# A nanobody against ribosomal protein uL18

The starting design is a nanobody modeled against a helical face and adjoining loop of uL18, a protein of the large ribosomal subunit. All structures and binding effects here are computed estimates, untested by experiment.

Target sequence: MIIKPSRNELRKKRHLRVRKKVFGTPERPRLNVYKSLKHIYAQIIDDTKGHTLVSASTLDPELRDVAKGANKQSAKLVGELIAKRALEKGIKDVVFDRGGYLYHGVVKELADAARQAGLNF

Starting design: QVQLVESGGGLVQAGGSLRLSCTASGRTSGLRMMAWFRQAPGKERDRVSAIYFLSDLTWYHDSVKGRFTISRDNAKNTVYLQMNSLKPEDTAVYYCAASKFPTGNSAHGYDYWGQGTQVTVSS

Backbone model:
């Protein structure tokens, strides 16, 4: 009997490949995206220290009443919020880490909203 | 600077309808959402409805779902609140609010406010 890897295990393998090319510094920290069944998470990370500098998600009080599910509409909200919080801390330049996901749908909408709100990547 | 001007309030009998308007002027290009709040005497301001510009999402407080509809005329920088099947409990001052970023139910998260318009629903 062959046990097939889960979709999340396949995503993690793809993410390891992305991480070989994407490293966040204090000057250009890493914008990372993770999607669960119900929620979307974004983090901006300084990889030199392993610290999350800012985060935003569909669980934030600002978004939780309107962000229903891990969909494109919720992704736009999270993208706007992570950009707001980054800019408040003086972070404008980031390197984007698509988290082992394909660059379309939810991930693309989050990235586009973050750019529209003022992040550079 | 953004200015918000509400209109459309008034006195109406229970079961009636009103349409509130809120027009934004000034530096409106940075606005990301608008919302309606209401405040009854002795109560705090509560968010009634919101519209989020980039996502096109709308939100309604449970007490108004099915009766109120928020909409936006992007060309006129105007948001509307269509209020149907009004009840005496809907009596309040209604405020338009706007924010440069999406935010939730807390009034403190909103950057701009109108002066308010009175809605009175008689039984």
């Amino acid at each position: 009997m062959i046990i097939k890897p889960s979709r999340n295990e396949l995503r993690k393998k793809r993410h390891l490949r992305v991480r070989k090319k994407v490293f966040g510094t204090p000057e250009r920290p890493r914008l990372n995206v993770y999607k669960s069944l119900k929620h979307i998470y974004a983090q901006i990370i300084d990889d030199t220290k392993g610290h999350t500098l800012v985060s935003a998600s569909t669980l934030d009080p600002e978004l939780r009443d309107v962000a229903k599910g891990a969909n494109k509409q919720s992704a736009k909200l999270v993208g706007e919020l992570i950009a707001k919080r980054a800019l408040e801390k003086g972070i404008k330049d980031v390197v984007f880490d698509r988290g082992g996901y394909l660059y379309h749908g939810v991930v693309k909408e989050l990235a586009d909203a973050a750019r529209q709100a003022g992040l550079n990547f | 600077q953004v200015q918000l001007v509400e209109s459309g309030g008034g006195l109406v009998q229970a079961g009636g309808s009103l349409r509130l308007s809120c027009t934004a002027s000034g530096r409106t290009s940075g606005l990301r959402m608008m919302a309606w709040f209401r405040q009854a005497p002795g109560k705090e301001r509560d968010r009634v409805s919101a519209i989020y510009f980039l996502s096109d999402l709308t939100w309604y407080h449970d007490s108004v779902k099915g009766r109120f509809t928020i909409s936006r005329d992007n060309a006129k920088n105007t948001v509307y609140l269509q209020m149907n099947s009004l009840k005496p409990e809907d009596t309040a001052v209604y405020y338009c609010a706007a924010s440069k970023f999406p935010t939730g139910n807390s009034a403190h998260g909103y950057d701009y406010w109108g002066q308010g318009t009175q809605v009175t629903v008689s039984s």

Residues are numbered sequentially along each chain, not by an antibody scheme. In the binder's CDR2, Tyr52 and Leu57 cover target Val66 and Leu77, with Leu54, Ser55 and Trp59 making contact alongside. From CDR1, Arg32 forms a salt bridge with target Glu80. In CDR3, Phe101 leans on target Lys84, Pro102 nestles against target Leu63, Leu77 and Glu80, and Gly104 and Asn105 hydrogen-bond to the target's loop.

## CDR2 on the helical face

The first trial combines Y52L and L57V, and the prediction places it far below the running best, which is the starting design. Both original side chains cover target Val66 and Leu77, and the variant has no reliable placement. Smaller replacements probably cover this hydrophobic patch poorly, though neither can be blamed alone.

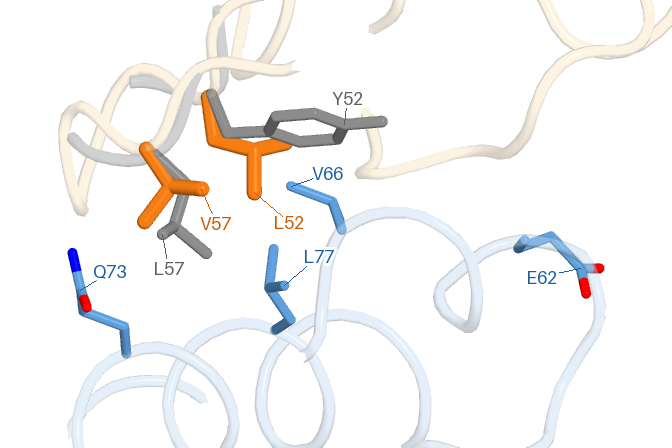
Y52L and L57V overlaid on the earlier pose near target Val66 and Leu77, with old side chains gray, new ones orange and target residues blue. Each close-up shows one of several predicted models, with close polar atoms joined by dashes; the text follows the consensus of the predictions, so the two can differ.

In the L57S variant, predicted recognition of the target is far poorer. Binder Leu57 lies against target Val66, Gln73 and Leu77, whereas with serine no dependable complex emerges. A short polar side chain is presumably a poor substitute for that nonpolar surface.

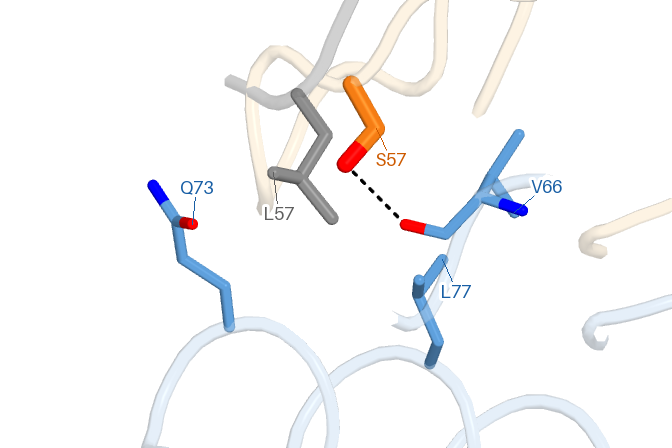
L57S beside target Val66, Gln73 and Leu77.

For L54F with S55G, expected affinity is far lower than for the running best. Binder Leu54 fits among target Lys76, Glu80 and Ala113, while Ser55 makes a backbone hydrogen bond to target Gln73. The new contacts are uncertain. The ring may crowd its site, or glycine may make the loop too flexible.

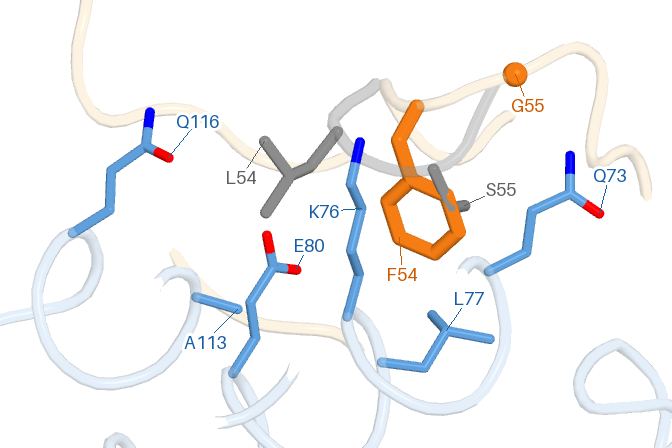
L54F and S55G near target Gln73, Lys76, Glu80 and Ala113.

## CDR3 and CDR2 across the loop and helices

If you make L57F and G104R together, predicted binding drops steeply. Binder Leu57 sits on the hydrophobic patch, and Gly104 pairs its backbone with that of target Glu62. The variant finds no convincing fit, perhaps because one or both sites lack room for a larger residue.

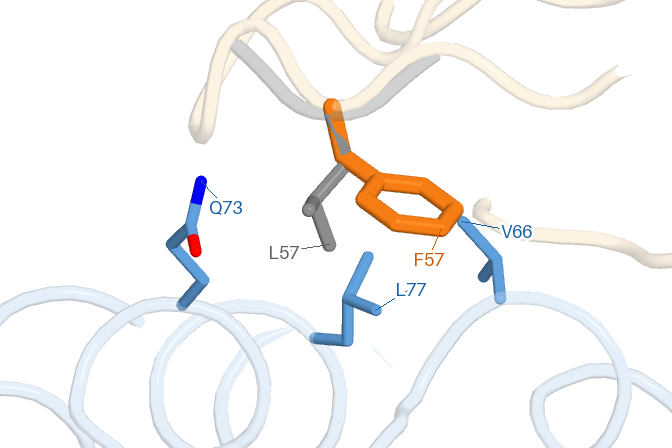
L57F overlaid on the earlier pose, with target Val66, Gln73 and Leu77.

N105L leaves the binder's modeled hold far looser. Binder Asn105 hydrogen-bonds to target Asp65, which a leucine side chain cannot do. The variant's position is unresolved, but leaving a carboxylate without its partner is a plausible cost.

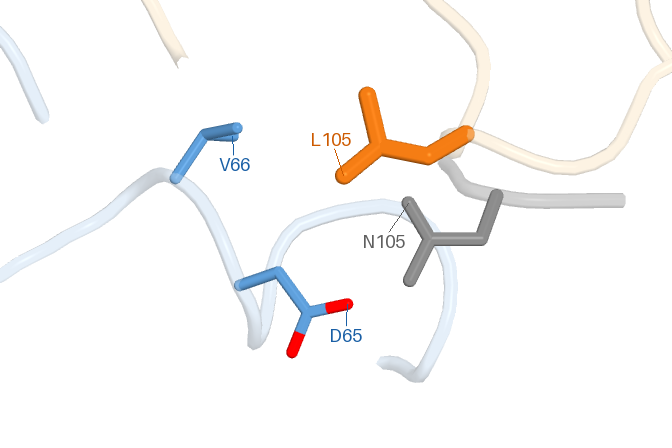
N105L beside target Asp65 and Val66.

The calculation puts F101L far below the running best. Binder Phe101 rests against target Lys84, and with leucine there is no trustworthy arrangement to inspect. A flat ring may cover the lysine's hydrocarbon stem better than a branched side chain does.

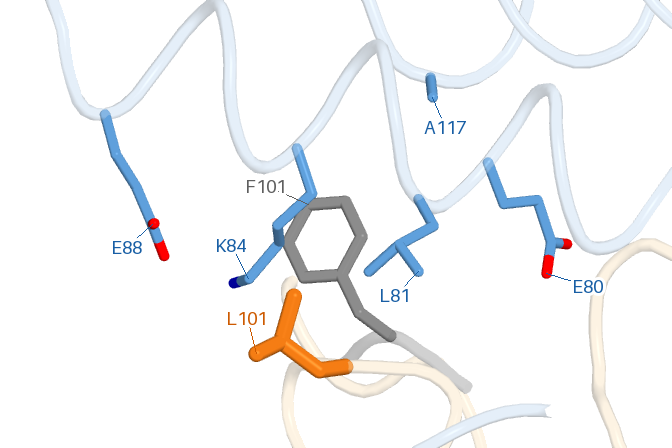
F101L among target Glu80, Leu81, Lys84 and Ala117.

With L54I and S55A, computed recognition is much poorer. The original pair spans target Gln73, Lys76, Glu80 and Ala113, while the new pair cannot be placed with confidence. Isoleucine branches closer to the backbone and alanine lacks serine's hydroxyl, but this trial cannot separate their effects.

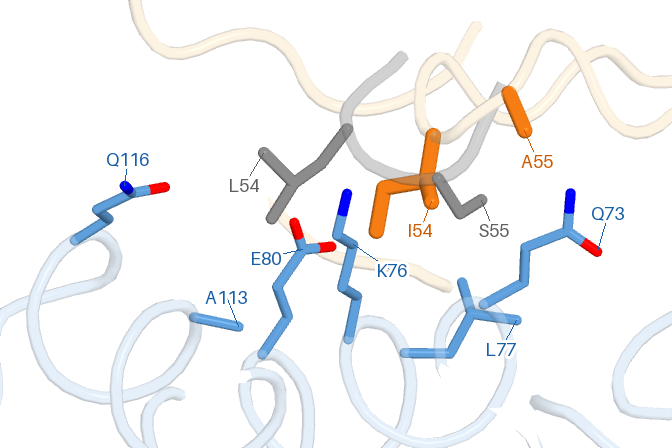
L54I and S55A near target Gln73, Lys76, Glu80 and Ala113.

The variant carrying Y52S and G104T has far lower predicted affinity. It removes the binder's ring from target Val66 and Leu77 and adds a branched side chain where the backbone meets target Glu62. No clear binding mode remains, and either mutation could be responsible.

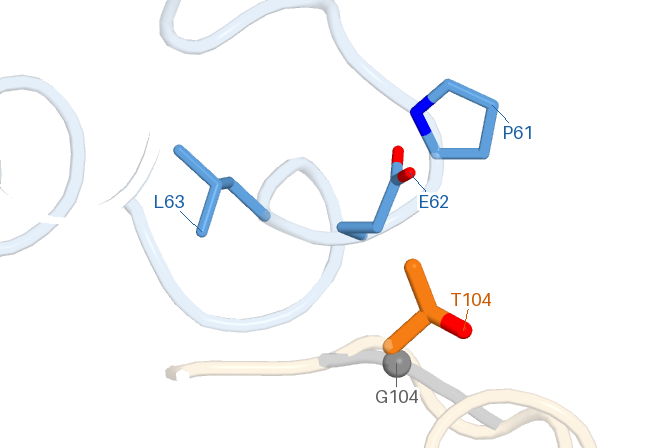
G104T overlaid on the earlier pose, with target Pro61, Glu62 and Leu63.

If you make N105Y, expected binding falls sharply. Tyrosine can donate a hydrogen bond, as binder Asn105 does to target Asp65, yet the complex is poorly defined. Together with N105L, this suggests that the site favors a polar group with a short reach.

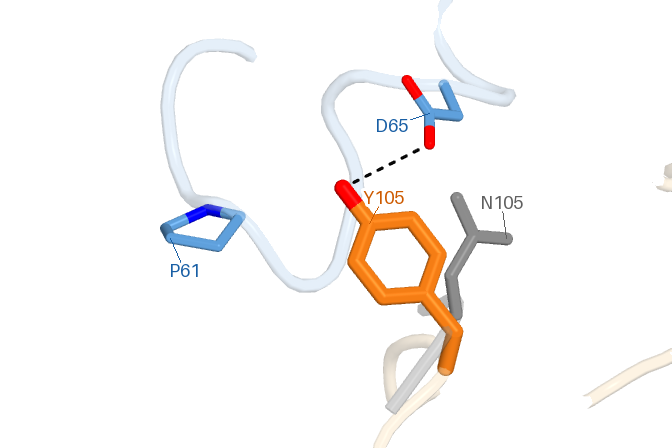
N105Y beside target Pro61 and Asp65.

G104Y greatly loosens the predicted hold. Glycine lets the binder's backbone approach target Glu62, and with tyrosine the placement becomes unreliable. The ring may obstruct that approach or change the shape of CDR3.

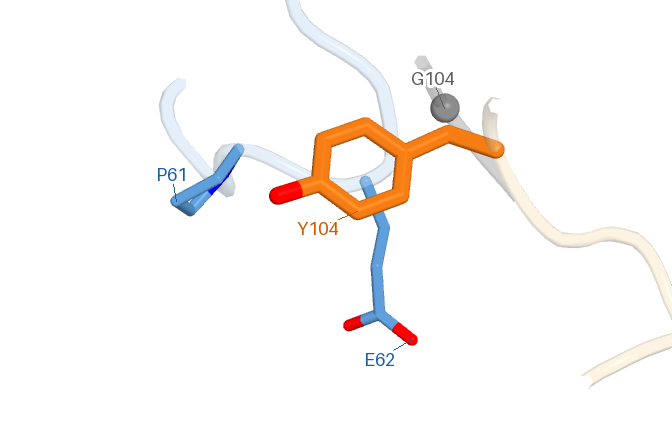
G104Y beside target Pro61 and Glu62.

Modeling ranks L54F alone far below the running best. Leucine's seat among target Lys76, Glu80 and Ala113 gives way to an uncertain fit. This mutation therefore does harm even without S55G, probably because the ring is too bulky.

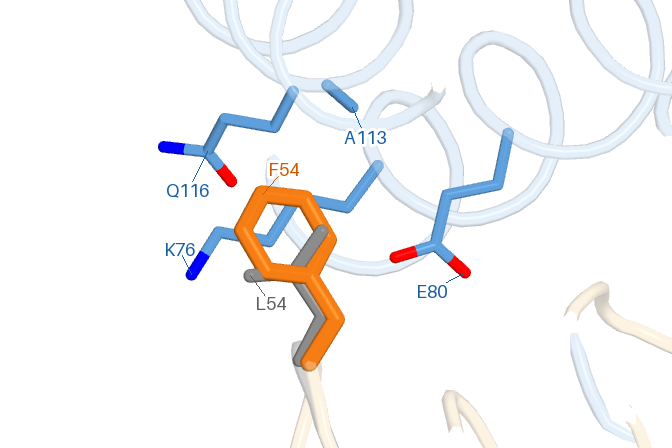
L54F among target Lys76, Glu80, Ala113 and Gln116.

In the W59I variant, predicted recognition is far poorer. Binder Trp59 lies against target Asp65, and the variant offers no dependable contacts to compare. Isoleucine probably cannot replace the broad indole surface. The starting design remains the running best.

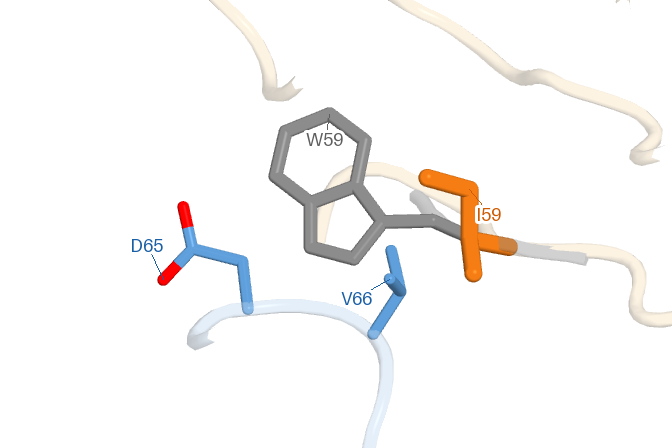
W59I beside target Asp65 and Val66.

## The interface rim and target Gln73 and Glu80

For M34V with T103A, predicted affinity is higher than for the running best, and both mutations are carried forward. Binder position 34 has no persistent target contact before or after, and position 103 only grazes target Glu62. The backbone hydrogen bond from binder Gly104 to that glutamate actually disappears. The contacts do not explain the gain, and neither mutation can be credited alone.

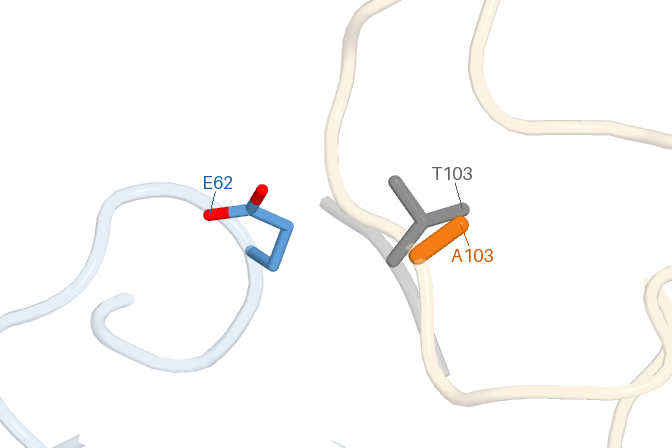
T103A beside target Glu62.

If you now make S55A, predicted binding goes up, and the mutation is kept. Like serine in the running best, alanine touches target Gln73 and Leu77 and hydrogen-bonds to Gln73 through its backbone. Binder Asp56 gains its own backbone bond to Gln73, suggesting that the loop settles more favorably. This points to L54I as the likelier problem in the earlier pair, although the background differs.

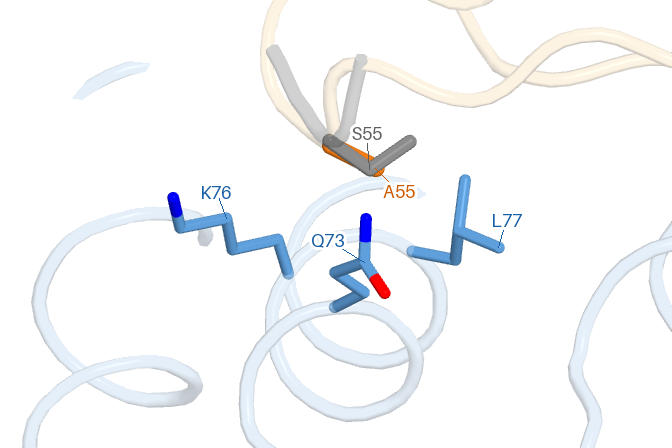
S55A near target Gln73, Lys76 and Leu77.

R32S tightens the modeled hold and joins the running best. Binder Arg32 lies against target Glu80, forms a salt bridge with it and hydrogen-bonds to the backbone of target Gln116. Serine simply hydrogen-bonds to Glu80. A salt bridge is not automatically the better deal, since a long, charged arginine may cost more to immobilize and strip of water.

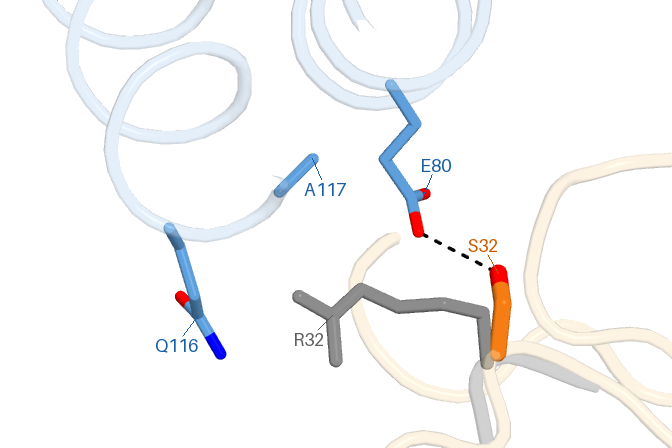
R32S near target Glu80, Gln116 and Ala117.

## CDR3 and the CDR2 backbone

The prediction places A103Q below the running best. Either residue merely brushes target Glu62, but contacts shift elsewhere. Binder Leu57, Lys100 and Phe101 gain contacts with target Leu77, Lys84 and Arg85, respectively, while binder Ala55 lets go of target Gln73 and binder Pro102 leaves target Leu63. The losses apparently outweigh the gains.

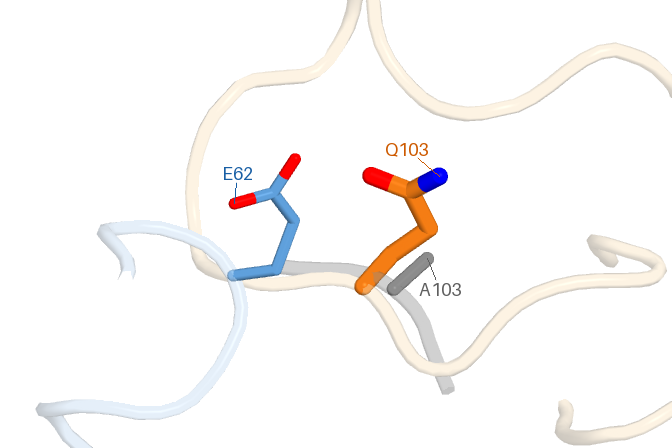
A103Q beside target Glu62.

With D56N and F101D, expected recognition is far poorer. Binder Asn56 hardly reaches target Gln73, and both it and Ala55 lose their backbone bonds there. Binder Asp101 still meets target Lys84 but brings a negative charge near target Glu88. Repulsion and the lost bonds may both contribute, and new contacts, such as binder Leu54 with target Gln116, do not compensate.

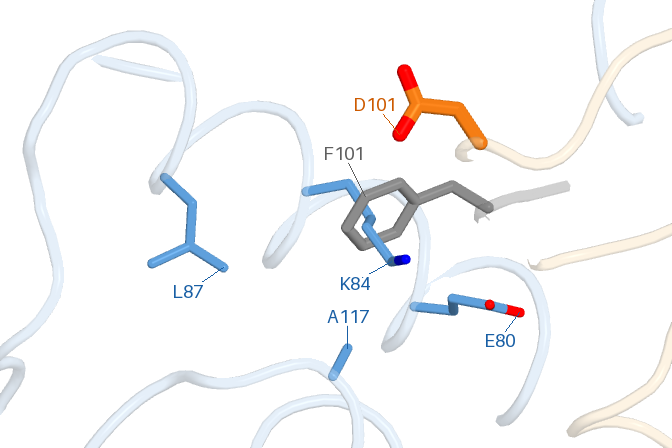
F101D among target Glu80, Lys84, Leu87 and Ala117.

The variant with D56G and N105W has far lower computed affinity than the running best. Binder positions 55 and 56 lose their bonds to target Gln73. Binder Trp105 lies against target Asp65 and bonds to it through the backbone, in place of asparagine's hydrogen bond. Binder Arg47 gains a salt bridge to that aspartate, while Trp59 loses contact with it. The rearrangement seems to cost CDR2 its footing, though either mutation could drive it.

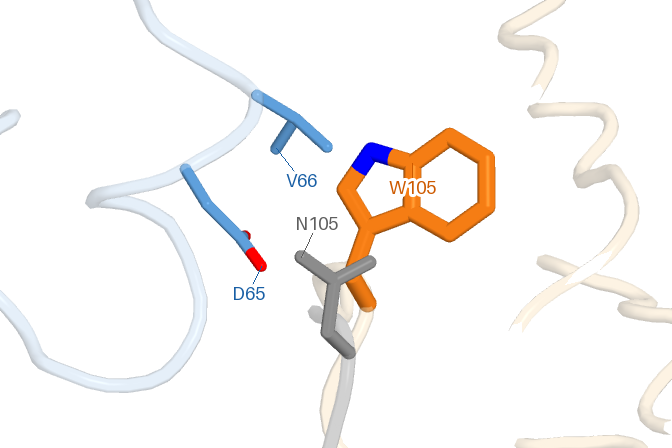
N105W near target Asp65 and Val66, with the old binder overlaid on the new pose.

## What the uL18 surface asks of a binder

The best design overall carries R32S, M34V, S55A and T103A. It is predicted to bind far better than the starting design, and its interface is modeled with confidence.

Final design: QVQLVESGGGLVQAGGSLRLSCTASGRTSGLSMVAWFRQAPGKERDRVSAIYFLADLTWYHDSVKGRFTISRDNAKNTVYLQMNSLKPEDTAVYYCAASKFPAGNSAHGYDYWGQGTQVTVSS

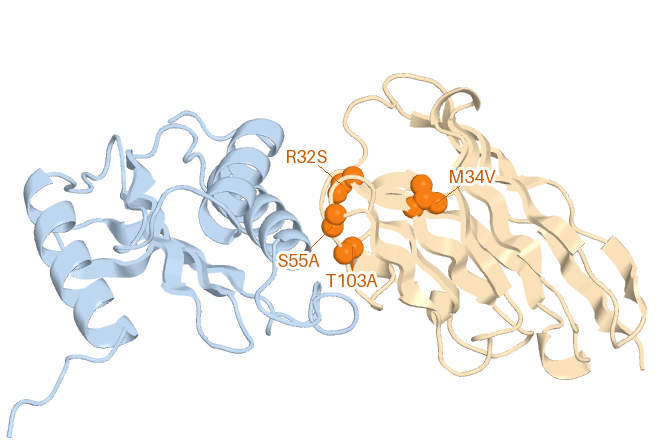
The final complex, with the target pale blue, the binder pale orange and the side chains changed by R32S, M34V, S55A and T103A as orange spheres.

The predictions favor a hydrophobic center, with binder Tyr52, Leu57 and Pro102 together covering target Leu63, Val66 and Leu77, although the proline is never varied. They favor leucine at binder position 54, aromatic rings at 59 and 101 against target Asp65 and Lys84, and a compact hydrogen-bond donor at 105 facing Asp65. Small residues suit the binder's remaining sites: serine at 32 toward target Glu80, alanine at 55, glycine at 104, and alanine over glutamine at 103.

They disfavor shrinking the central nonpolar side chains, adding bulk at binder positions 54, 104 or 105 and, less certainly, placing negative charge near target Glu88. They also favor preserving the backbone bonds from CDR2 to target Gln73, since the variants seen to give up these bonds fare worse even as they gain contacts elsewhere.